Mutating an antibody Fv against ribosomal protein bS6

The surface this antibody covers is a helix rich in charged side chains, together with the neighbouring loops and the end of a strand. It belongs to small ribosomal subunit protein bS6 from Candidatus Nealsonbacteria. Every structure and every change in binding described here is computed, not measured.

The target sequence, which may be one domain of the protein, is: MKNYQLAVLADPDIVDESAEEIKNKIIASVQNEGGLVISSSKTEKRKLGHPIKGKISAFFFALDISFDPKKISQIKSNLNSEKSILRCMIIIKEMTEERPGKIEAPQKDPEEKKVELEKMDEKIDEILQ

The starting Fv is: VH: QVQLVQSGAEVKKPGASVKVSCKASGYTFEKYFMHWVRQAPGQRLEWMGDIFGEPSLVGYNQKFKGRVTITRDTSASTAYMELSSLRSEDTAVYYCARMYKGSLDSWGQGTLVTVSS VL: DIVMTQSPLSLPVTPGEPASISCRSRQSLLNSNGNNLLAWYLQKPGQSPQLLIYKASNRASGVPDRFSGSGSGTDFTLKISRVEAEDVGVYYCFQSLQYPVTFGGGTKLEIK

Backbone model:
């Protein structure tokens, strides 16, 4: 299990409450595949820094999840195939301690870790205004 | 005015399948989730599944695993629910309902499905 | 699954008197946007359910103001300030926070 942030941009032309229902459906998908939803953001309509699929705004939400690394690409693929999803992004977060049978990955030095986190934040900011 | 008009009552034998239609009008069909809910005689309401989007995001109640299929035809503003391998316990009224503001705000008139041996 | 428990199961009421129906969820129904995703329905005899209250306290369009909803988190109440003959039926609470979406067992309101 690894920690991810799943960031989703949904079609601005759907109703607000359908965007919230899409978020709830994604949460259910994570849980049905044995994952854990650690937290979810508000669902908010935001302007985009550049057009995506001809849209200049989107509904945005993010989910912090603990999920099987072998399954994460399938969730992204499924979401990206949906017309109402403009873009789905996966952001790797710091590793979480797990029990039992935990095997620690090799640690990155603190400066390397800091640079990775800053690059992730810049990606999100690039898409959103 | 939102309207959901369902197909008529059906009588089926055990082991058969039934497909109920739900034609929507008065709103933009593809922008909202459509849900299916059933009610057996004297029982509470029971969620079966829902559908949204293109290609469709579909969810099912695990109680019906493998027996329920929910589809839609956006050009006809129509949703469908098919229940296979019918049993007498599947005798119920089947409803379609639109989700809006966290609630099922508009309901079809219901379709009675009777499964008799 | 979020279990929804209603009380009472049966509620005989004299016309003109108030009524109160309780719904308790096993988990908080508060979402990330600060809304309680709890609705109330009335199913009159032989009819489809009709929405009375959404997001715990908001009256649906066309619902008389004698109906009100309150509560937050896990405990919710539907009140009818003055029961009328047309209010007879089964009342259901409903949560849409988490799939599968689930209903309470119902409260049958009767005129005595």
């Amino acid at each position: 299990m690894k920690n991810y942030q799943l960031a989703v941009l949904a079609d601005p032309d759907i109703v607000d409450e359908s965007a919230e229902e899409i978020k709830n459906k994604i949460i259910a998908s994570v849980q049905n595949e044995g994952g854990l939803v650690i937290s979810s953001s508000k669902t908010e309509k935001r302007k985009l820094g550049h057009p995506i699929k001809g849209k200049i705004s989107a509904f945005f939400f993010a989910l912090d999840i603990s999920f099987d690394p072998k399954k994460i690409s399938q969730i992204k693929s499924n979401l990206n195939s949906e017309k109402s999803i403009l873009r789905c992004m996966i952001i790797i977060k710091e590793m979480t301690e797990e029990r039992p049978g935990k095997i620690e990955a090799p640690q990155k030095d603190p400066e390397e870790k800091k640079v990775e986190l800053e690059k992730m934040d810049e990606k999100i900011d690039e898409i959103l205004q | 005015q939102v309207q959901l008009v369902q197909s008529g009552a059906e009588v089926k034998k055990p082991g058969a399948s039934v497909k109920v239609s739900c034609k929507a009008s008065g709103y933009t069909f593809e922008k909202y989730f459509m849900h299916w809910v059933r009610q057996a005689p004297g029982q509470r309401l029971e969620w079966m599944g829902d559908i949204f989007g293109e290609p469709s995001l579909v969810g099912y109640n695990q109680k019906f695993k493998g027996r329920v299929t929910i589809t839609r035809d956006t050009s006809a503003s129509t949703a469908y629910m098919e229940l296979s391998s019918l049993r007498s316990e599947d005798t119920a009224v089947y409803y379609c309902a639109r989700m809006y503001k966290g609630s099922l705000d508009s309901w079809g008139q219901g379709t009675l499905v009777t499964v008799s041996s | 699954d979020i279990v929804m428990t209603q009380s009472p199961l049966s509620l005989p009421v004299t016309p003109g008197e108030p009524a109160s129906i309780s719904c308790r969820s096993r988990q908080s129904l508060l979402n990330s946007n600060g809304n309680n995703l709890l609705a109330w329905y009335l199913q009159k005899p032989g009819q489809s359910p009709q929405l009375l209250i959404y997001k715990a306290s908001n009256r649906a369009s066309g619902v008389p103001d004698r109906f009100s909803g309150s509560g937050s988190g896990t405990d919710f109440t539907l009140k009818i300030s003055r029961v009328e003959a047309e209010d007879v039926g089964v009342y259901y609470c409903f949560q849409s926070l988490q799939y599968p979406v689930t209903f309470g067992g119902g409260t049958k309101l009767e005129i005595k």

Residues are numbered sequentially along each chain, not by an antibody scheme, and antibody residues are marked VH or VL. In the starting model, VH Phe33 and VL Tyr99 lie against the target helix, while VH Asp50 and VL Lys55 form salt bridges with target Lys25 and Glu17, respectively. Each design is built from and compared with the template, the best sequence so far.

Design 1 changes VL Leu37 to Gln in CDR-L1, where the leucine only grazes target Asn24. Predicted affinity increases, and this design becomes the template. The glutamine makes no lasting contact with the target, so its contacts do not explain the gain.

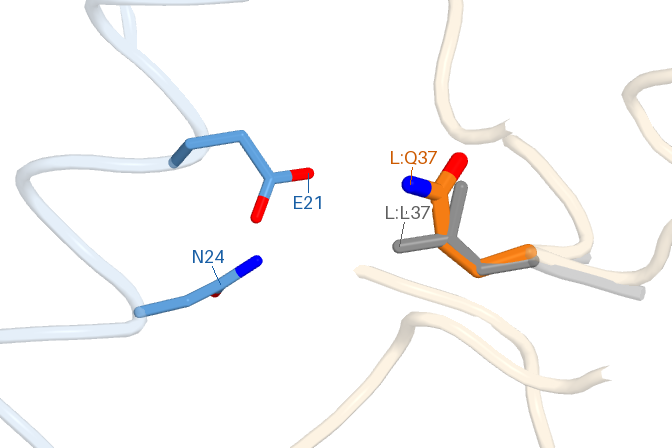
VL Leu37 to Gln is shown near target Glu21 and Asn24, with the old side chain gray, the new one orange and target residues blue. Here and below, any dashes link polar atoms that lie close in one sampled model; some don't hold up in repeat predictions, and the text doesn't count them.

Design 2 makes two CDR-L3 mutations, VL Leu97 to Tyr and VL Tyr99 to Asn. The leucine brushes target Asn24, while VL Tyr99 hydrogen bonds to target Glu21 and rests on Asn24, Lys25 and Ala28. Predicted affinity is far lower, and the template stays. The model finds no reliable placement for this variant. A small asparagine probably cannot cover the helix as the ring does, though the added bulk at VL position 97 may also matter.

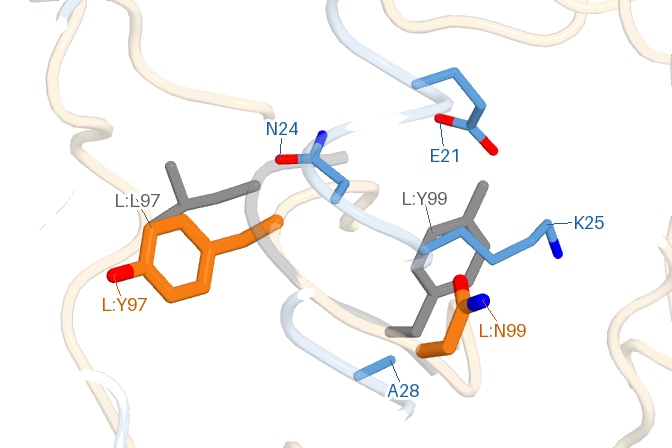
VL Tyr99 to Asn and VL Leu97 to Tyr appear with target Glu21, Asn24, Lys25 and Ala28.

Design 3 combines VH Gly59 to Pro, VH Tyr100 to Phe and VL Ser32 to Met. The glycine, in CDR-H2, lightly touches target Lys25; the tyrosine, in CDR-H3, leans on target Glu17; and the serine, in CDR-L1, hydrogen bonds to the side chain and backbone of target Ser40. The combination badly underperforms in silico and is dropped. Its bound arrangement is uncertain. Methionine lacks serine's hydroxyl and proline restricts the backbone, so either could contribute.

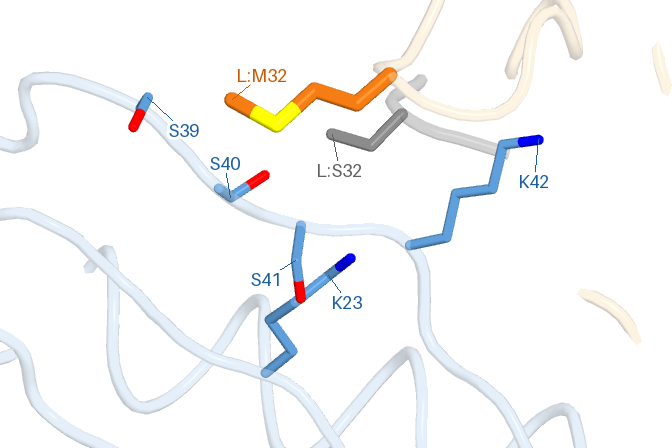
VL Ser32 to Met is laid onto the template's pose beside target Lys23, Ser40, Ser41 and Lys42.

Design 4 changes VH Phe33 to Gly, VH Gly102 to Asp and VL Tyr99 to Ile. The CDR-H1 phenylalanine sits against target Glu21 and Ile22, the CDR-H3 glycine skims target Glu17, and the tyrosine lies along the helix. By the model, this variant is much less likely to bind, and it is not kept. No dependable complex emerges. Removing both rings plausibly strips away central packing, and the aspartate may be repelled by target Glu17.

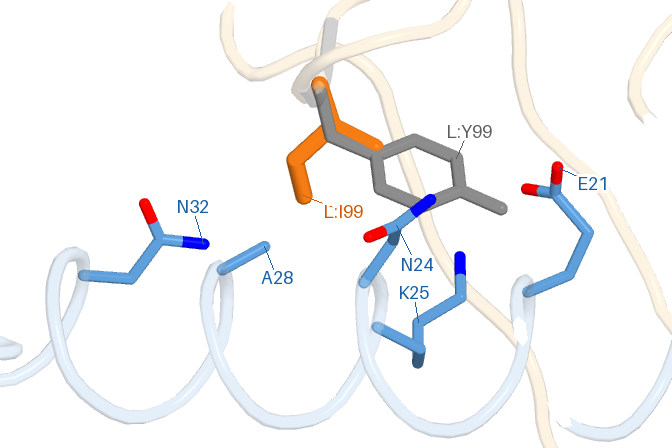
VL Tyr99 to Ile is laid onto the template's pose near target Glu21, Asn24, Lys25 and Ala28.

Design 5 mutates VH Ser56 to Val in CDR-H2, where the serine has only a glancing contact with target Glu82. Predicted affinity decreases sharply, so the serine stays. The model cannot place the variant with confidence, and so slight a contact does not explain the loss. The loop may need a small or polar residue here to hold its shape.

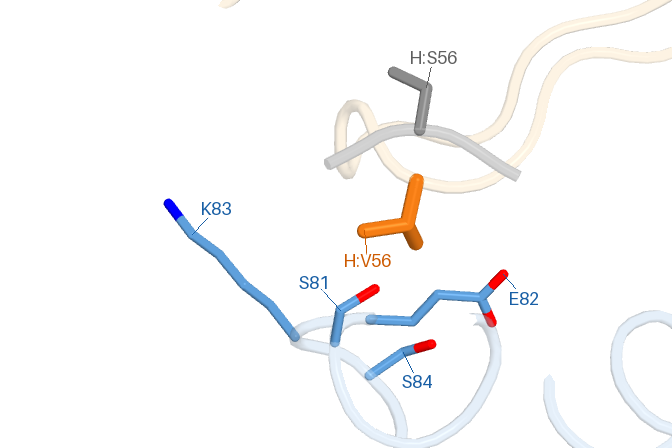
VH Ser56 to Val is shown with target Ser81, Glu82, Lys83 and Ser84.

Design 6 changes VL Asn33 to Gln in CDR-L1. The asparagine rests against target Lys42 and hydrogen bonds to the backbone of Thr43. Predicted affinity is much lower, and the template is unchanged. The glutamine keeps these contacts and adds packing against target Thr43. Nearby, VL Ser32 trades its bond to the target Ser40 backbone for bonds to Lys23 and the Ser41 backbone. The longer side chain may displace the loop, but the contacts alone do not account for the drop.

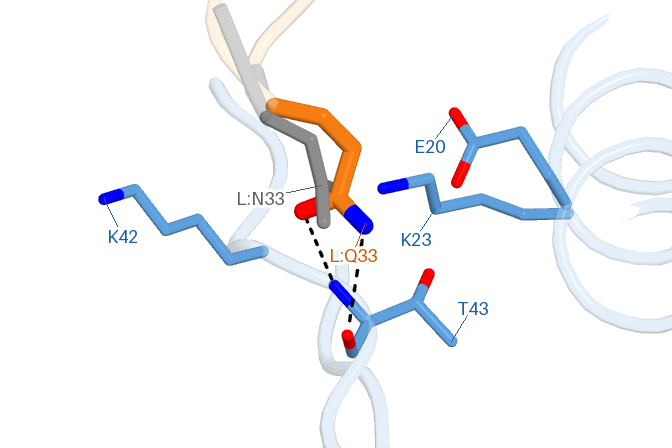
VL Asn33 to Gln appears among target Glu20, Lys23, Lys42 and Thr43.

Design 7 pairs VH Glu54 to Trp with VL Tyr99 to Trp. The CDR-H2 glutamate uses its backbone to hydrogen bond with target Glu82 and Lys83 and also leans on that lysine, while the tyrosine holds its usual place on the helix. The pair underperforms by a wide margin in silico and is set aside. With no trustworthy pose to inspect, one possibility is that tryptophan is too large for one or both sites.

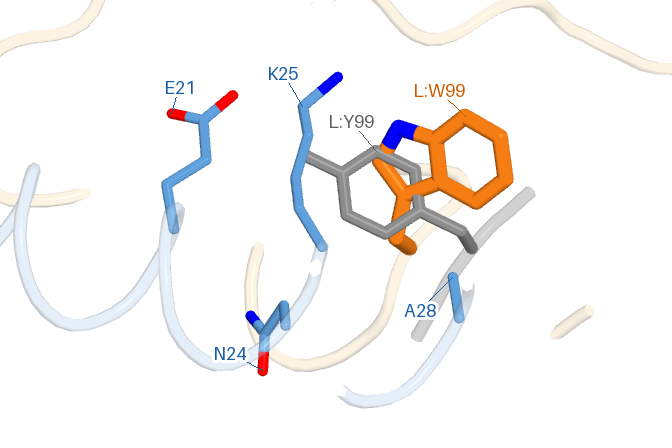
VL Tyr99 to Trp is shown with target Glu21, Asn24, Lys25 and Ala28.

Design 8 changes VH Lys31 to Trp, VH Pro55 to Tyr and VH Leu57 to His. The lysine, in CDR-H1, touches target Ile14 and hydrogen bonds to the Asp13 backbone and, through its own backbone, to Ser18. In CDR-H2, the proline meets target Ser81, and the leucine meets target Ile22 and Glu82. Predicted affinity decreases steeply, and none of these mutations is retained. The binding mode is unresolved, perhaps because the new aromatic rings crowd these adjacent loops.

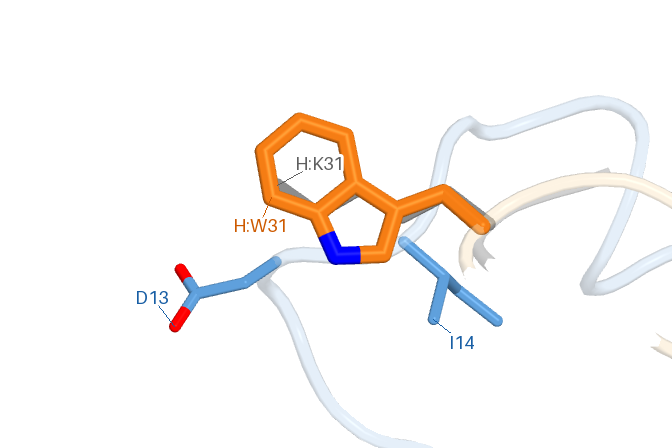
VH Lys31 to Trp is laid onto the template's pose beside target Asp13 and Ile14.

Design 9 combines VH Gly53 to Leu, VH Leu57 to Phe and VL Tyr99 to Trp. The CDR-H2 glycine just reaches target Glu82, the leucine contacts target Ile22 and Glu82, and the tyrosine covers the helix. The model rates this design far less likely to bind, so the template holds. No clear pose is found. Every mutation adds bulk, which suggests crowding without showing where.

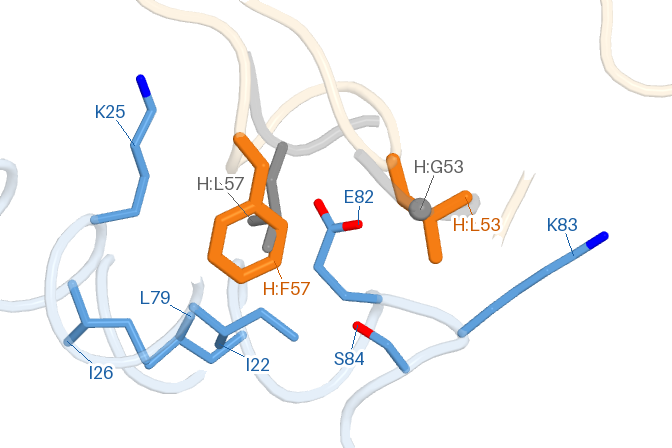
VH Leu57 to Phe and VH Gly53 to Leu appear near target Ile22, Lys25, Glu82 and Lys83.

Design 10 changes VH Glu30 to Thr in CDR-H1 and VH Phe52 to Leu in CDR-H2. The glutamate has no stable target contact, whereas the phenylalanine presses on target Ser18, Ile22 and Ser84. Predicted affinity is higher, and both mutations enter the template. The leucine now packs against target Ile14, which the threonine also grazes. VH Lys31 exchanges its bond to target Asp13 for a backbone-to-backbone bond with Val15, VH His35 bonds to target Glu21, and VH Pro55 reaches target Asp11. VH Glu54 loses its bonds to target Glu82 and Lys83. The smaller residues may let the loops settle into a better fit, though neither can be credited separately.

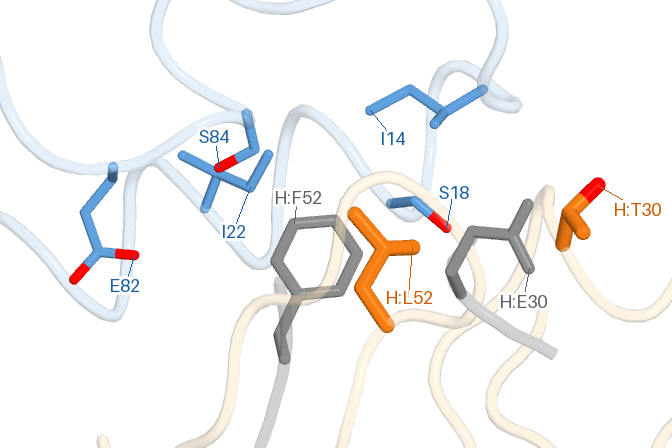
VH Phe52 to Leu and VH Glu30 to Thr are shown with target Ile14, Ser18, Ile22 and Ser84.

Design 11 mutates VH Val58 to Thr, VH Tyr100 to Asp and VH Gly102 to Arg. The CDR-H2 valine makes no persistent contact. In CDR-H3, the tyrosine now only brushes target Glu17, to which the glycine backbone hydrogen bonds. This design outperforms the template in silico and replaces it. The arginine keeps the backbone bond, forms a salt bridge with target Glu17 and lies against Glu17 and Glu20. The aspartate puts a like charge near target Glu17, and the threonine skims target Lys25. VH Met99 and VH Lys101 gain contacts with target Glu17, while VH Leu57 leaves target Ile22 and VL Tyr99 loses its bond to target Glu21. The salt bridge is a tempting explanation, but simultaneous mutations cannot establish it.

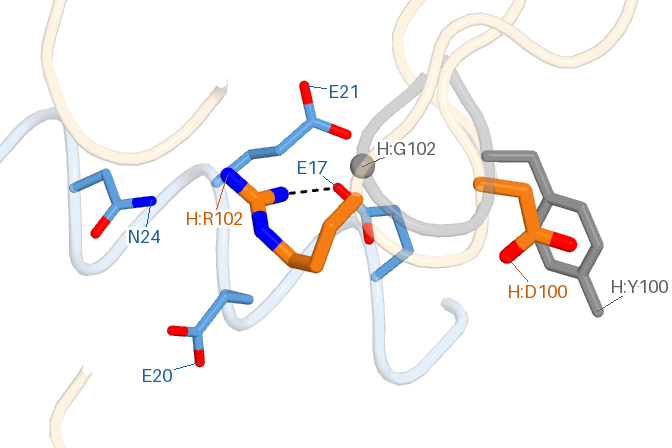
VH Gly102 to Arg and VH Tyr100 to Asp appear with target Glu17, Glu20, Glu21 and Asn24.

Design 12 pairs VH Tyr32 to Trp with VH Gly59 to Asn. The CDR-H1 tyrosine rests on target Val15, and the glycine lightly touches target Lys25. Predicted affinity is far lower, and the pair is discarded. The antibody shifts, leaving the tryptophan grazing target Glu98 and the asparagine without a steady partner. VH Lys31 loses its backbone bond to target Val15, and target Lys25 loses its packing with VH Phe33 and its salt bridge with VH Asp50. Either larger residue could be pushing the antibody out of position.

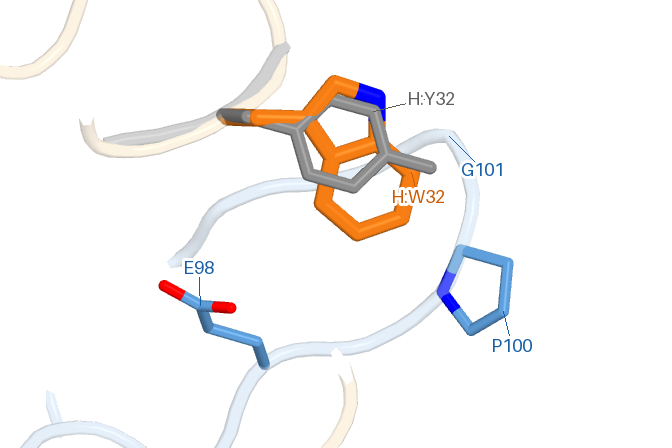
VH Tyr32 to Trp is shown near target Glu98, Pro100 and Gly101, with the template laid onto the variant's pose.

Design 13 changes only VH Gly59 to Leu, at the same light contact with target Lys25. Predicted affinity decreases greatly, so the glycine stays. The leucine packs against target Lys25 and VL Tyr99 regains its bond to target Glu21, but VH Lys31 loses its bond to target Val15 and VH Leu52 leaves target Ile14. A side chain here probably disturbs the wider fit, which would also agree with the proline and asparagine designs.

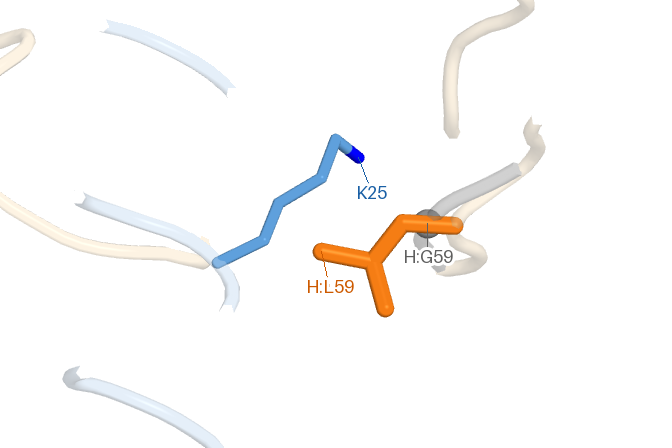
VH Gly59 to Leu appears beside target Lys25.

Design 14 reverts VH Arg102 to Gly. The arginine lies against target Glu17 and Glu20, with a salt bridge and a backbone hydrogen bond to Glu17. Predicted affinity is essentially unchanged, and the template keeps its arginine. Glycine retains the backbone bond. VL Asn33 and VL Tyr99 gain bonds to target Glu20 and Glu21, respectively, while VH Lys101 loses its bond to target Glu17 and VH Asp100 no longer sits close to that like charge. These shifts may offset one another. The salt bridge appears dispensable, so the gain in design 11 may come from VH Thr58, VH Asp100 or both.

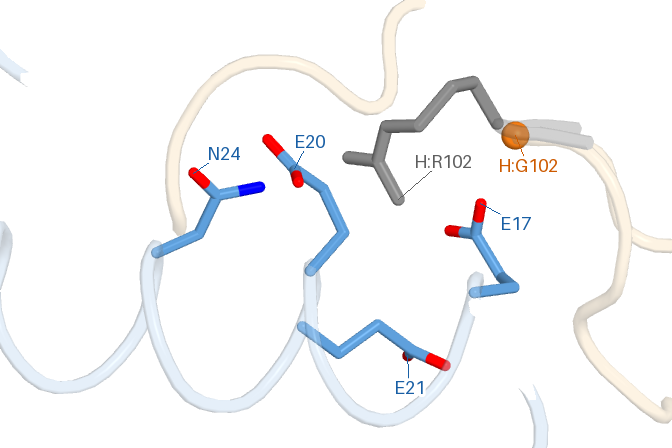
VH Arg102 to Gly is shown with target Glu17, Glu20, Glu21 and Asn24.

The best design overall is design 11, with a confidently modelled interface and far higher predicted affinity than the start. It carries VL Gln37 together with VH Thr30, Leu52, Thr58, Asp100 and Arg102.

Its sequence is: VH: QVQLVQSGAEVKKPGASVKVSCKASGYTFTKYFMHWVRQAPGQRLEWMGDILGEPSLTGYNQKFKGRVTITRDTSASTAYMELSSLRSEDTAVYYCARMDKRSLDSWGQGTLVTVSS VL: DIVMTQSPLSLPVTPGEPASISCRSRQSLLNSNGNNQLAWYLQKPGQSPQLLIYKASNRASGVPDRFSGSGSGTDFTLKISRVEAEDVGVYYCFQSLQYPVTFGGGTKLEIK

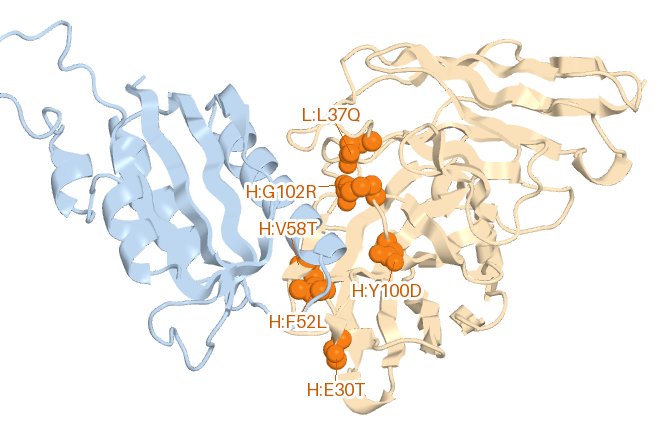
The whole final complex shows the target in pale blue and the antibody in pale orange, with side chains that differ from the start as orange spheres.

Against this target, the predictions favor aromatic rings on the helix: VH Phe33 over target Ser18, Glu21, Ile22 and Lys25, and VL Tyr99 over target Asn24 and Lys25. Every design that replaces either ring fares much worse, although each also carries other mutations. Around these rings, the favored model pairs acidic VH Asp50 with target Lys25, polar VH His35 with target Glu21, and the CDR-H3 backbone with target Glu17, where arginine and glycine serve about equally at VH position 102.

At the edges, the predictions favor VH Leu52, introduced alongside VH Thr30, against target Ile14, with VH Lys31 and VH Tyr32 at target Val15. Short polar side chains, VL Ser32 and VL Asn33, suit the target stretch from Ser40 to Lys42. The clearest things to avoid are valine at VH position 56, leucine at VH position 59 and glutamine at VL position 33, each of which sharply lowers predicted affinity on its own. Combinations that add large aromatic residues to CDR-H1 or CDR-H2 are also disfavored.